Our target is a HEPN domain-containing protein from a Gammaproteobacteria bacterium, possibly just one domain of it: MSKPTEDELATALESAKLMREKDNDPFYLGKTLLHYHYHMRFLEEVKNCAEAYLHSGLSDSGHRRLLQAIKRLHQEERRSANREDPALGL

Our starting binder is an antibody Fv, numbered sequentially along each chain: VH: EVQLVESGGGLVQPGGSLRLSCAASGFTFSDHFMTWVRQAPGKGLEWVSYISDSSKRIYYADSVKGRFTISRDNSKNTLYLQMNSLRAEDTAVYYCARGGGYYSFGVFQVWGQGTLVTVSS VL: DIQMTQSPSSLSASVGDRVTITCQASQDTYGELNWYQQKPGKAPKLLIYDVAFLATGVPSRFSGSGSGTDFTFTISSLQPEDIATYYCQQGDIRRNTFGQGTKVEIK

Predicted complex (target, then binder):
């Protein structure tokens, strides 16, 4: 499937937020889109750090940044699963 | 070098009109959402308006709806703000700013230097 | 419509001190919470986007955290060049809202 344009994505996110604000999201489309969109930021950071690490010749600083990105991703996965960490309310 | 330069500010009487311009360079202007943010003297930042890269999505702060019109000319790499029915409370430095990318539209990454609009009798 | 409340409105601290600023949103921001620095006579500068991600070139002494409606901005060791006003902003493009700002000064 093709990637949405920036206008299409902005429209979808606006619609998702309206569904949540109006308590009218019976199929969980709005919740799901907002959750995945938020989580994509963490996955993109891991990807970017991994690419930088590989391009740096496996530098120590690149390794540390990649480990930090993975740590942030795991912390967010625990938070959004509604465990002991505070939730963002998505 | 990425750069935004505002122009068109000045002194105007209440009820008057001004048109602000923001000249963009150093990036593909037509790929970016753009915004206007203002700051009254000694006060905080206030968002004014937002326009998508295609101009299909346009938003205004309630304080300016019906009086201000945001537009852009992608062939000239220029953002505009037409301000009508100006009031004293519109007195501010007006900044243009570039919106974020695909995952962060409402992040204002690049700012111009601002242009002063003074609305006074 | 979203209200953004920053605390404190101003603070004084010594070089090397840890500085903490809070921002409370009246509604869920869905992780669209950003922080800007503004020095007198200058345009704002993005420091942190989407709660916790540092903008390019921003020193690591700056950090952000938070969840739900409550967010925190921290300078781990205040430097003389950090004298500025700091703003939180929620990034919903329909109705962007800035906090009222926090002025940071050196004792």
């Amino acid at each position: 499937m093709s990637k949405p344009t920036e206008d299409e994505l902005a429209t979808a996110l606006e619609s998702a937020k309206l569904m949540r604000e109006k308590d009218n999201d019976p199929f969980y489309l709005g919740k799901t889109l907002l959750h995945y969109h938020y989580h994509m930021r963490f996955l993109e950071e891991v990807k970017n750090c991994a690419e930088a690490y590989l391009h740096s010749g496996l530098s120590d600083s690149g390794h540390r940044r990649l480990l930090q990105a993975i740590k942030r991703l795991h912390q967010e996965e625990r938070r959004s699963a509604n465990r002991e960490d505070p939730a963002l309310g998505l | 070098e990425v750069q935004l330069v505002e122009s068109g500010g000045g002194l105007v009487q209440p009820g008057g009109s001004l048109r602000l311009s923001c000249a963009a360079s150093g990036f593909t202007f037509s790929d970016h959402f753009m915004t206007w943010v203002r700051q009254a003297p000694g006060k905080g930042l206030e968002w004014v308006s937002y326009i998508s890269d295609s101009s299909k999505r346009i938003y205004y702060a309630d304080s300016v709806k019906g009086r201000f019109t945001i537009s852009r000319d992608n062939s000239k790499n220029t953002l505009y703000l037409q301000m009508n029915s100006l009031r004293a409370e519109d007195t501010a430095v007006y900044y243009c700013a570039r919106g974020g990318g695909y995952y962060s539209f409402g992040v204002f990454q690049v700012w111009g230097q601002g242009t002063l609009v003074t609305v006074s009798s | 419509d979203i209200q953004m409340t920053q605390s404190p409105s101003s603070l004084s601290a010594s070089v090397g001190d840890r500085v903490t600023i809070t921002c409370q949103a009246s509604q869920d921001t869905y992780g669209e919470l950003n922080w800007y620095q503004q020095k007198p006579g200058k345009a704002p500068k993005l420091l942190i986007y989407d709660v916790a991600f540092l903008a390019t070139g921003v020193p690591s002494r700056f950090s952000g955290s938070g969840s739900g409606t409550d967010f925190t901005f921290t300078i781990s060791s205040l430097q003389p060049e950090d004298i500025a006003t700091y703003y939180c902003q929620q990034g919903d493009i329909r109705r962007n809202t800035f906090g009222q700002g926090t002025k940071v000064e050196i004792k």

The site is mostly helical. The heavy chain covers the target from Lys3 to Glu14 and reaches Met40 and Glu44, while the light chain meets Lys17, Glu21, Arg41, Phe42 and Glu45. Every structure and binding effect here is computed, not measured. Residues labelled heavy or light are the antibody's, and the others are the target's.

We begin with heavy S54F+Y102W, which appears to compromise predicted binding severely. Heavy Ser54 hydrogen-bonds to Asp7, and heavy Tyr102 lies against Lys3, Pro4, Glu6 and Leu9, bonding to the Pro4 backbone. Both replacements are bulkier and lack the hydroxyl, but the mutant cannot be placed reliably, so we cannot say which does the damage.

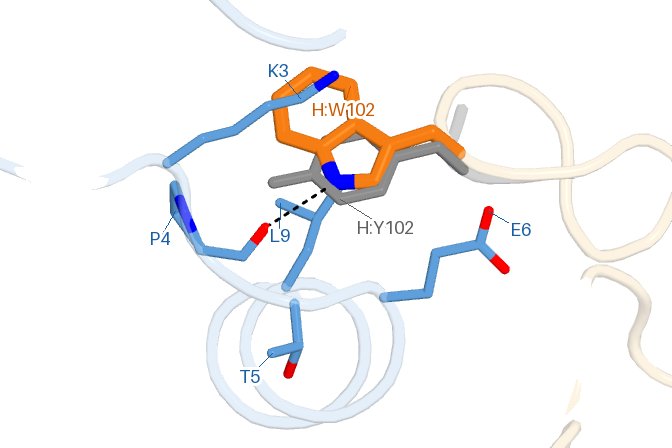
Heavy Y102W beside target Lys3, Pro4, Glu6 and Leu9, with the old side chain gray, the new one orange and the target blue. Each close-up shows one of several predicted models, with close polar atoms joined by dashes; the discussion ignores those that don't recur across predictions.

Heavy D53N+F108M is predicted to bind more strongly than the starting design. Heavy Asp53 puts a negative charge beside Glu6 and Asp7, whereas asparagine is neutral and only grazes them. Relief of repulsion is the likely explanation, though heavy 108, with no lasting target contact, could act indirectly. We keep both mutations.

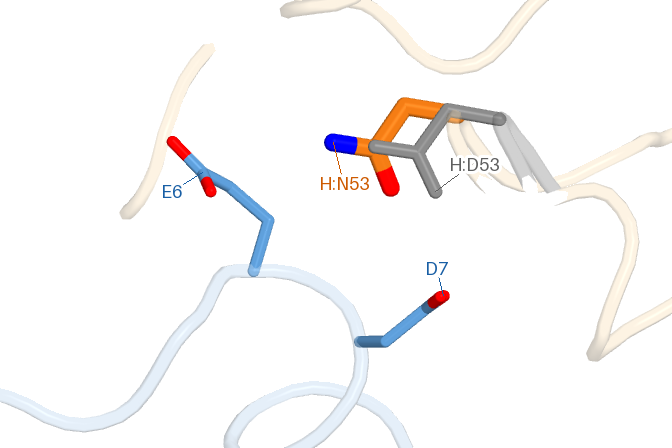
Heavy D53N beside target Glu6 and Asp7.

Heavy R57L+F105L leaves the binder about equally potent in the model. Heavy 57 trades its Thr11 contact and Glu14 salt bridge for packing against Asp7. Heavy 105 keeps Glu6 and Ala10 but lets go of Leu9 and Leu13. Either these contacts are dispensable or the effects cancel, and we keep neither mutation.

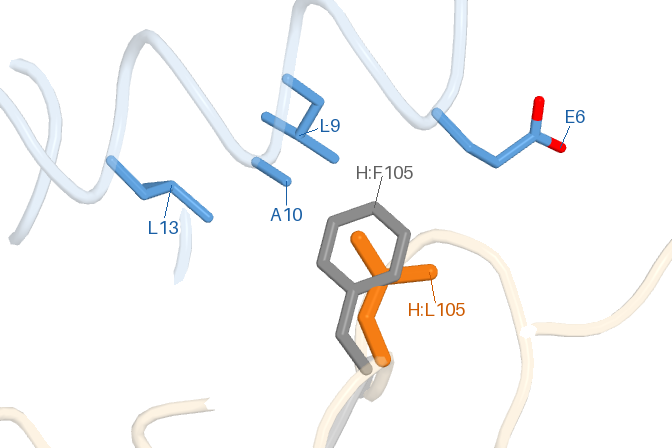
Heavy F105L with target Glu6, Leu9, Ala10 and Leu13.

Heavy Y103N + light D92V appears to weaken predicted binding sharply. Heavy Tyr103 rests on Met40 and Glu44, and the short, polar asparagine offers only a hydrogen bond to Glu44. Light Val92 removes a negative charge near Glu21 but makes little contact itself. New contacts elsewhere do not compensate, and I suspect the lost cover over Met40.

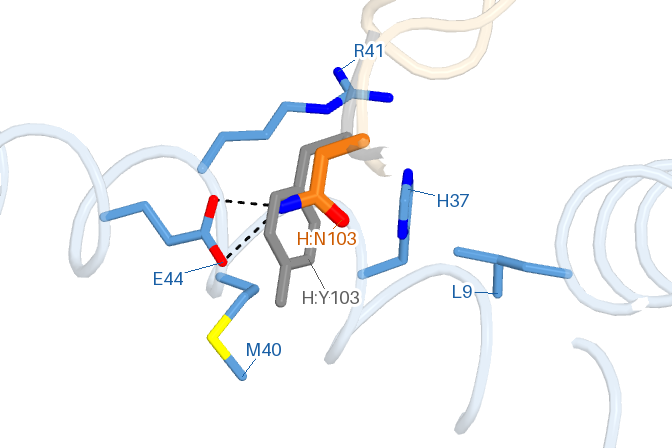
Heavy Y103N with target Met40 and Glu44.

With heavy G101P + light A52V, modelled binding is stronger than for the best design so far. Light Val52 reaches Phe42 and Arg72, adding hydrophobic contact where alanine had no steady partner. Heavy Pro101 stays off the target but may stiffen its loop, and the backbone of heavy Tyr103 now bonds to His37. Light Asp92 also gains a salt bridge to Lys17. Either mutation could be responsible, and both go forward.

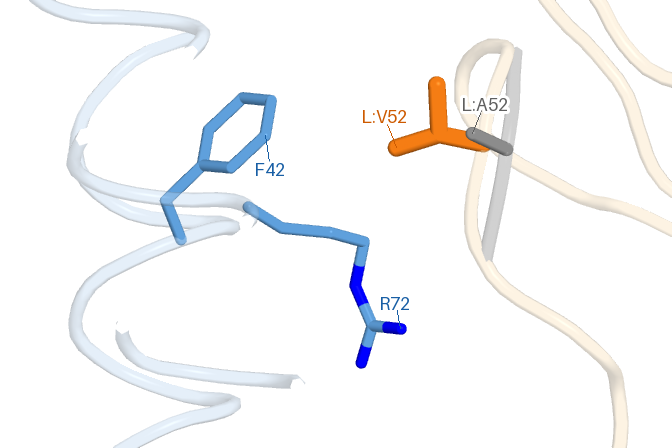
Light A52V with target Phe42 and Arg72.

Heavy Y102I+Y103F makes the binder less potent, by prediction. Heavy Ile102 retains Glu6 and Leu9 but loses Lys3, Pro4 and the backbone hydrogen bond. Heavy Phe103 preserves most of tyrosine's contacts, losing only Arg41, so position 102 seems the likelier cause.

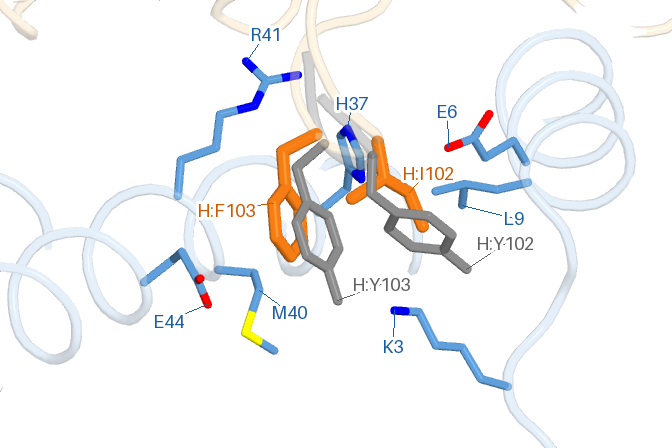
Heavy Y102I+Y103F with target Lys3, Glu6, Leu9, Met40, Arg41 and Glu44.

Heavy Y102R + light R94L appears to reduce computed binding drastically. Heavy Arg102 gives up all of tyrosine's packing and brings a positive charge near Lys3. Light Leu94 still touches Glu14 but loses Lys17 and the Glu21 salt bridge. Heavy Phe33 also comes away from Glu6 and Ala10, so the damage may have several sources.

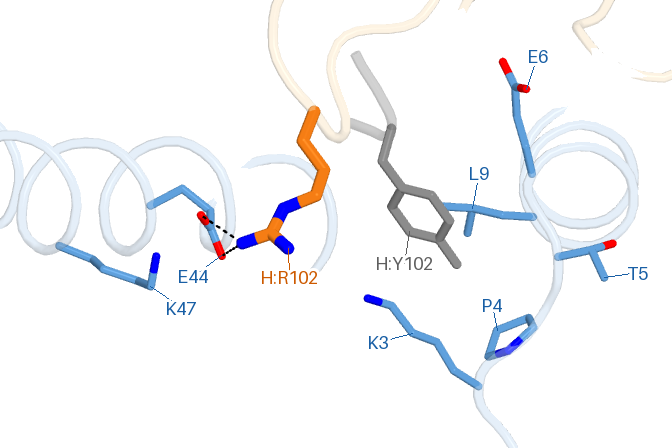
Heavy Y102R with target Lys3, Pro4, Glu6 and Leu9.

For heavy R57L+Q109E, predicted binding roughly matches the best design so far. Heavy Leu57 loses the bonds to Thr11 and Glu14 and only brushes the helix, while heavy 109 has no regular partner in either form. Seeing this leucine tolerated again suggests that the arginine's bonds contribute little. The design stays unchanged.

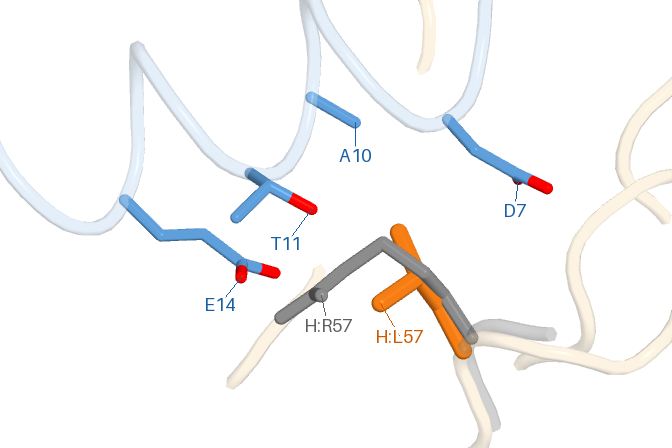
Heavy R57L with target Asp7, Ala10, Thr11 and Glu14.

Heavy Y59W+F105L renders the binder more potent in the prediction. Heavy 59 exchanges a hydrogen bond to Glu14 for packing on Ala10, whose small side chain leaves room for a broad ring. Heavy Leu105 withdraws from Ala10 while holding Glu6 and Leu9. The two may share this surface better, although the leucine brought no net gain in its earlier pairing. We carry both forward.

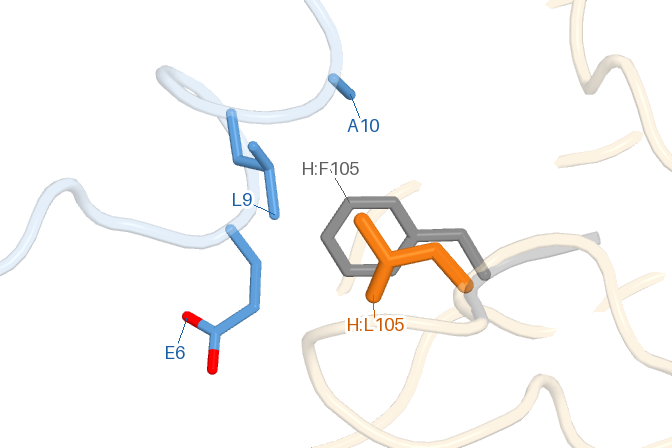
Heavy F105L with target Glu6, Leu9 and Ala10.

Heavy S52R+L105F appears to compromise modelled binding. Heavy Ser52 hydrogen-bonds to Asp7, while arginine reaches the Asp7 backbone, Ala10, Thr11 and Glu14. Heavy Phe105 also returns to Ala10. But heavy Trp59 loses Ala10 and heavy Arg57 loses its Thr11 bond, so the newcomers may simply be competing with their neighbours.

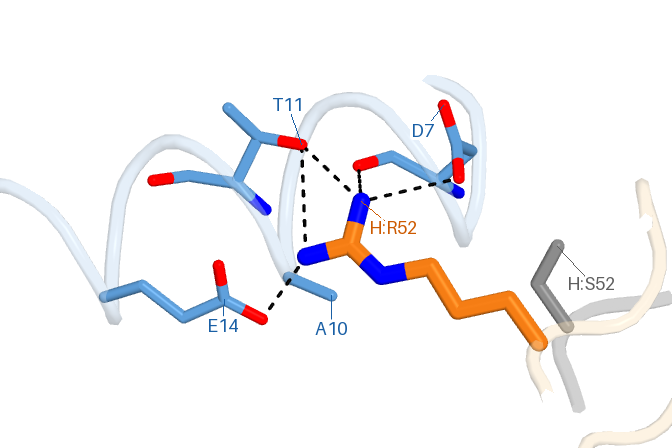
Heavy S52R with target Asp7, Ala10, Thr11 and Glu14.

Heavy S104G + light F53K is expected to bind far less strongly than the best design so far. Light Phe53 lies across Arg41, Phe42 and Glu45. Lysine keeps the latter two and bonds to the Arg41 backbone, but lacks a flat hydrophobic face. Heavy 104 hardly meets the target either way, yet glycine may loosen the loop, since heavy Leu105 loses Glu6 and Leu9.

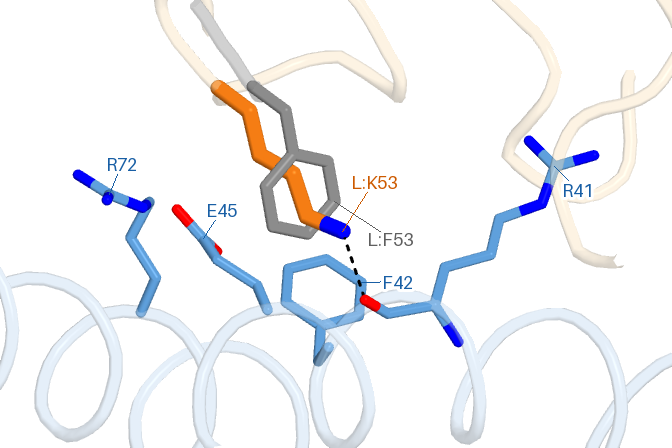
Light F53K with target Arg41, Phe42 and Glu45.

Heavy S52R+W59Y leaves computed potency about where it was. Heavy Arg52 contacts Ala10, bonds to Thr11 and forms salt bridges with Asp7 and Glu14, while heavy Tyr59 regains its Glu14 hydrogen bond. Heavy Arg57 again loses Thr11. Arginine thus seems tolerable in this setting, but its extra bonds bring no net gain, and we keep neither mutation.

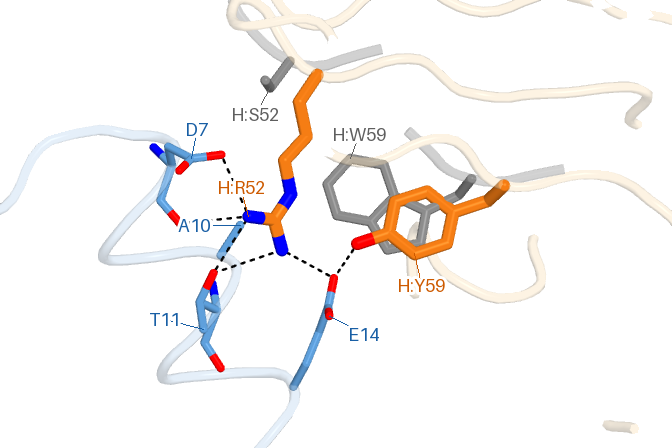
Heavy S52R+W59Y with target Asp7, Ala10, Thr11 and Glu14.

Heavy S52A + light F53N appears to weaken predicted binding. Heavy Ala52 cannot make serine's hydrogen bond to Asp7. Light Asn53 holds only Glu45, and light Val52 also loses Phe42. Both losses could matter, and new hydrogen bonds elsewhere to Arg41 and Glu45 do not make up for them.

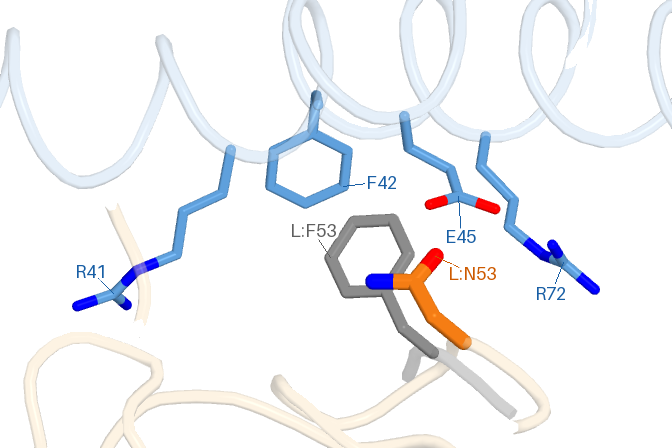
Light F53N with target Arg41, Phe42 and Glu45.

For heavy D31S + light R95G, modelled binding is about as strong as for the best design so far. Heavy 31 has no consistent target contact before or after. Light Gly95 forfeits a salt bridge to Glu21, but light Gln27 picks up a hydrogen bond there and light Arg94 remains, which may cushion the loss. Neither mutation is retained.

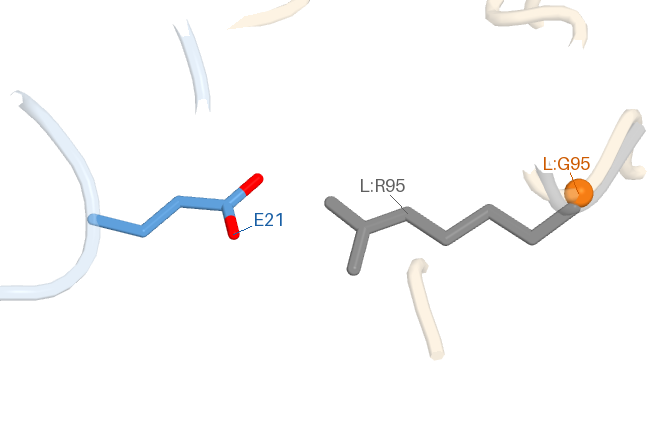
Light R95G with target Glu21.

Heavy Y103M + light Y49F makes the binder neither more nor less potent, as predicted here. Heavy Met103 loses Glu44 but keeps Met40 and the backbone bond to His37, so a long hydrophobic chain can apparently stand in for the ring. Light 49, a framework residue that previously skimmed Glu45, now rests on Arg41 as light Asp50 loses its packing there. We leave both out.

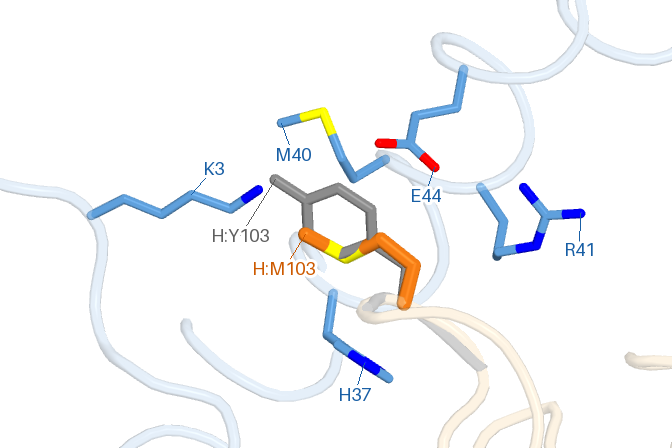
Heavy Y103M with target His37, Met40, Arg41 and Glu44.

The best design overall carries heavy D53N+Y59W+G101P+F105L+F108M and light A52V. It has a confidently modelled interface and is predicted to bind far better than the start: VH: EVQLVESGGGLVQPGGSLRLSCAASGFTFSDHFMTWVRQAPGKGLEWVSYISNSSKRIWYADSVKGRFTISRDNSKNTLYLQMNSLRAEDTAVYYCARGGPYYSLGVMQVWGQGTLVTVSS VL: DIQMTQSPSSLSASVGDRVTITCQASQDTYGELNWYQQKPGKAPKLLIYDVVFLATGVPSRFSGSGSGTDFTFTISSLQPEDIATYYCQQGDIRRNTFGQGTKVEIK

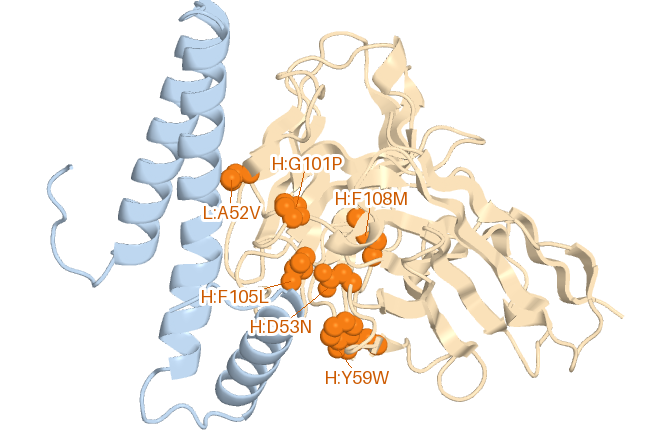
The final complex, with the target pale blue, the binder pale orange and the side chains that differ from the start as orange spheres.

So what does this target want? The mutations came in pairs, which makes individual assignments inferences. At the N-terminal end, the predictions favor tyrosine at heavy 102, covering Lys3 through Leu9 and bonding to Pro4. Beside Glu6 and Asp7, they favor hydrogen-bonding serines at heavy 52 and 54 and a neutral residue at heavy 53. Around Leu9 and Ala10, they favor tryptophan at heavy 59 together with leucine at heavy 105, and proline at heavy 101 suits the nearby loop.

Across the site, they favor a sizeable hydrophobic side chain at heavy 103 over Met40, and valine and phenylalanine at light 52 and 53 over Phe42. The charged pairs of light Glu32 with Lys17, light Asp50 with Arg41 and light Arg94 with Glu21 persist, though their separate worth is untested, while heavy Arg57 and light Arg95 look replaceable. The predictions argue against placing like charges together, crowding Ala10, and trading the packing at heavy 102, heavy 103 or light 53 for polar side chains.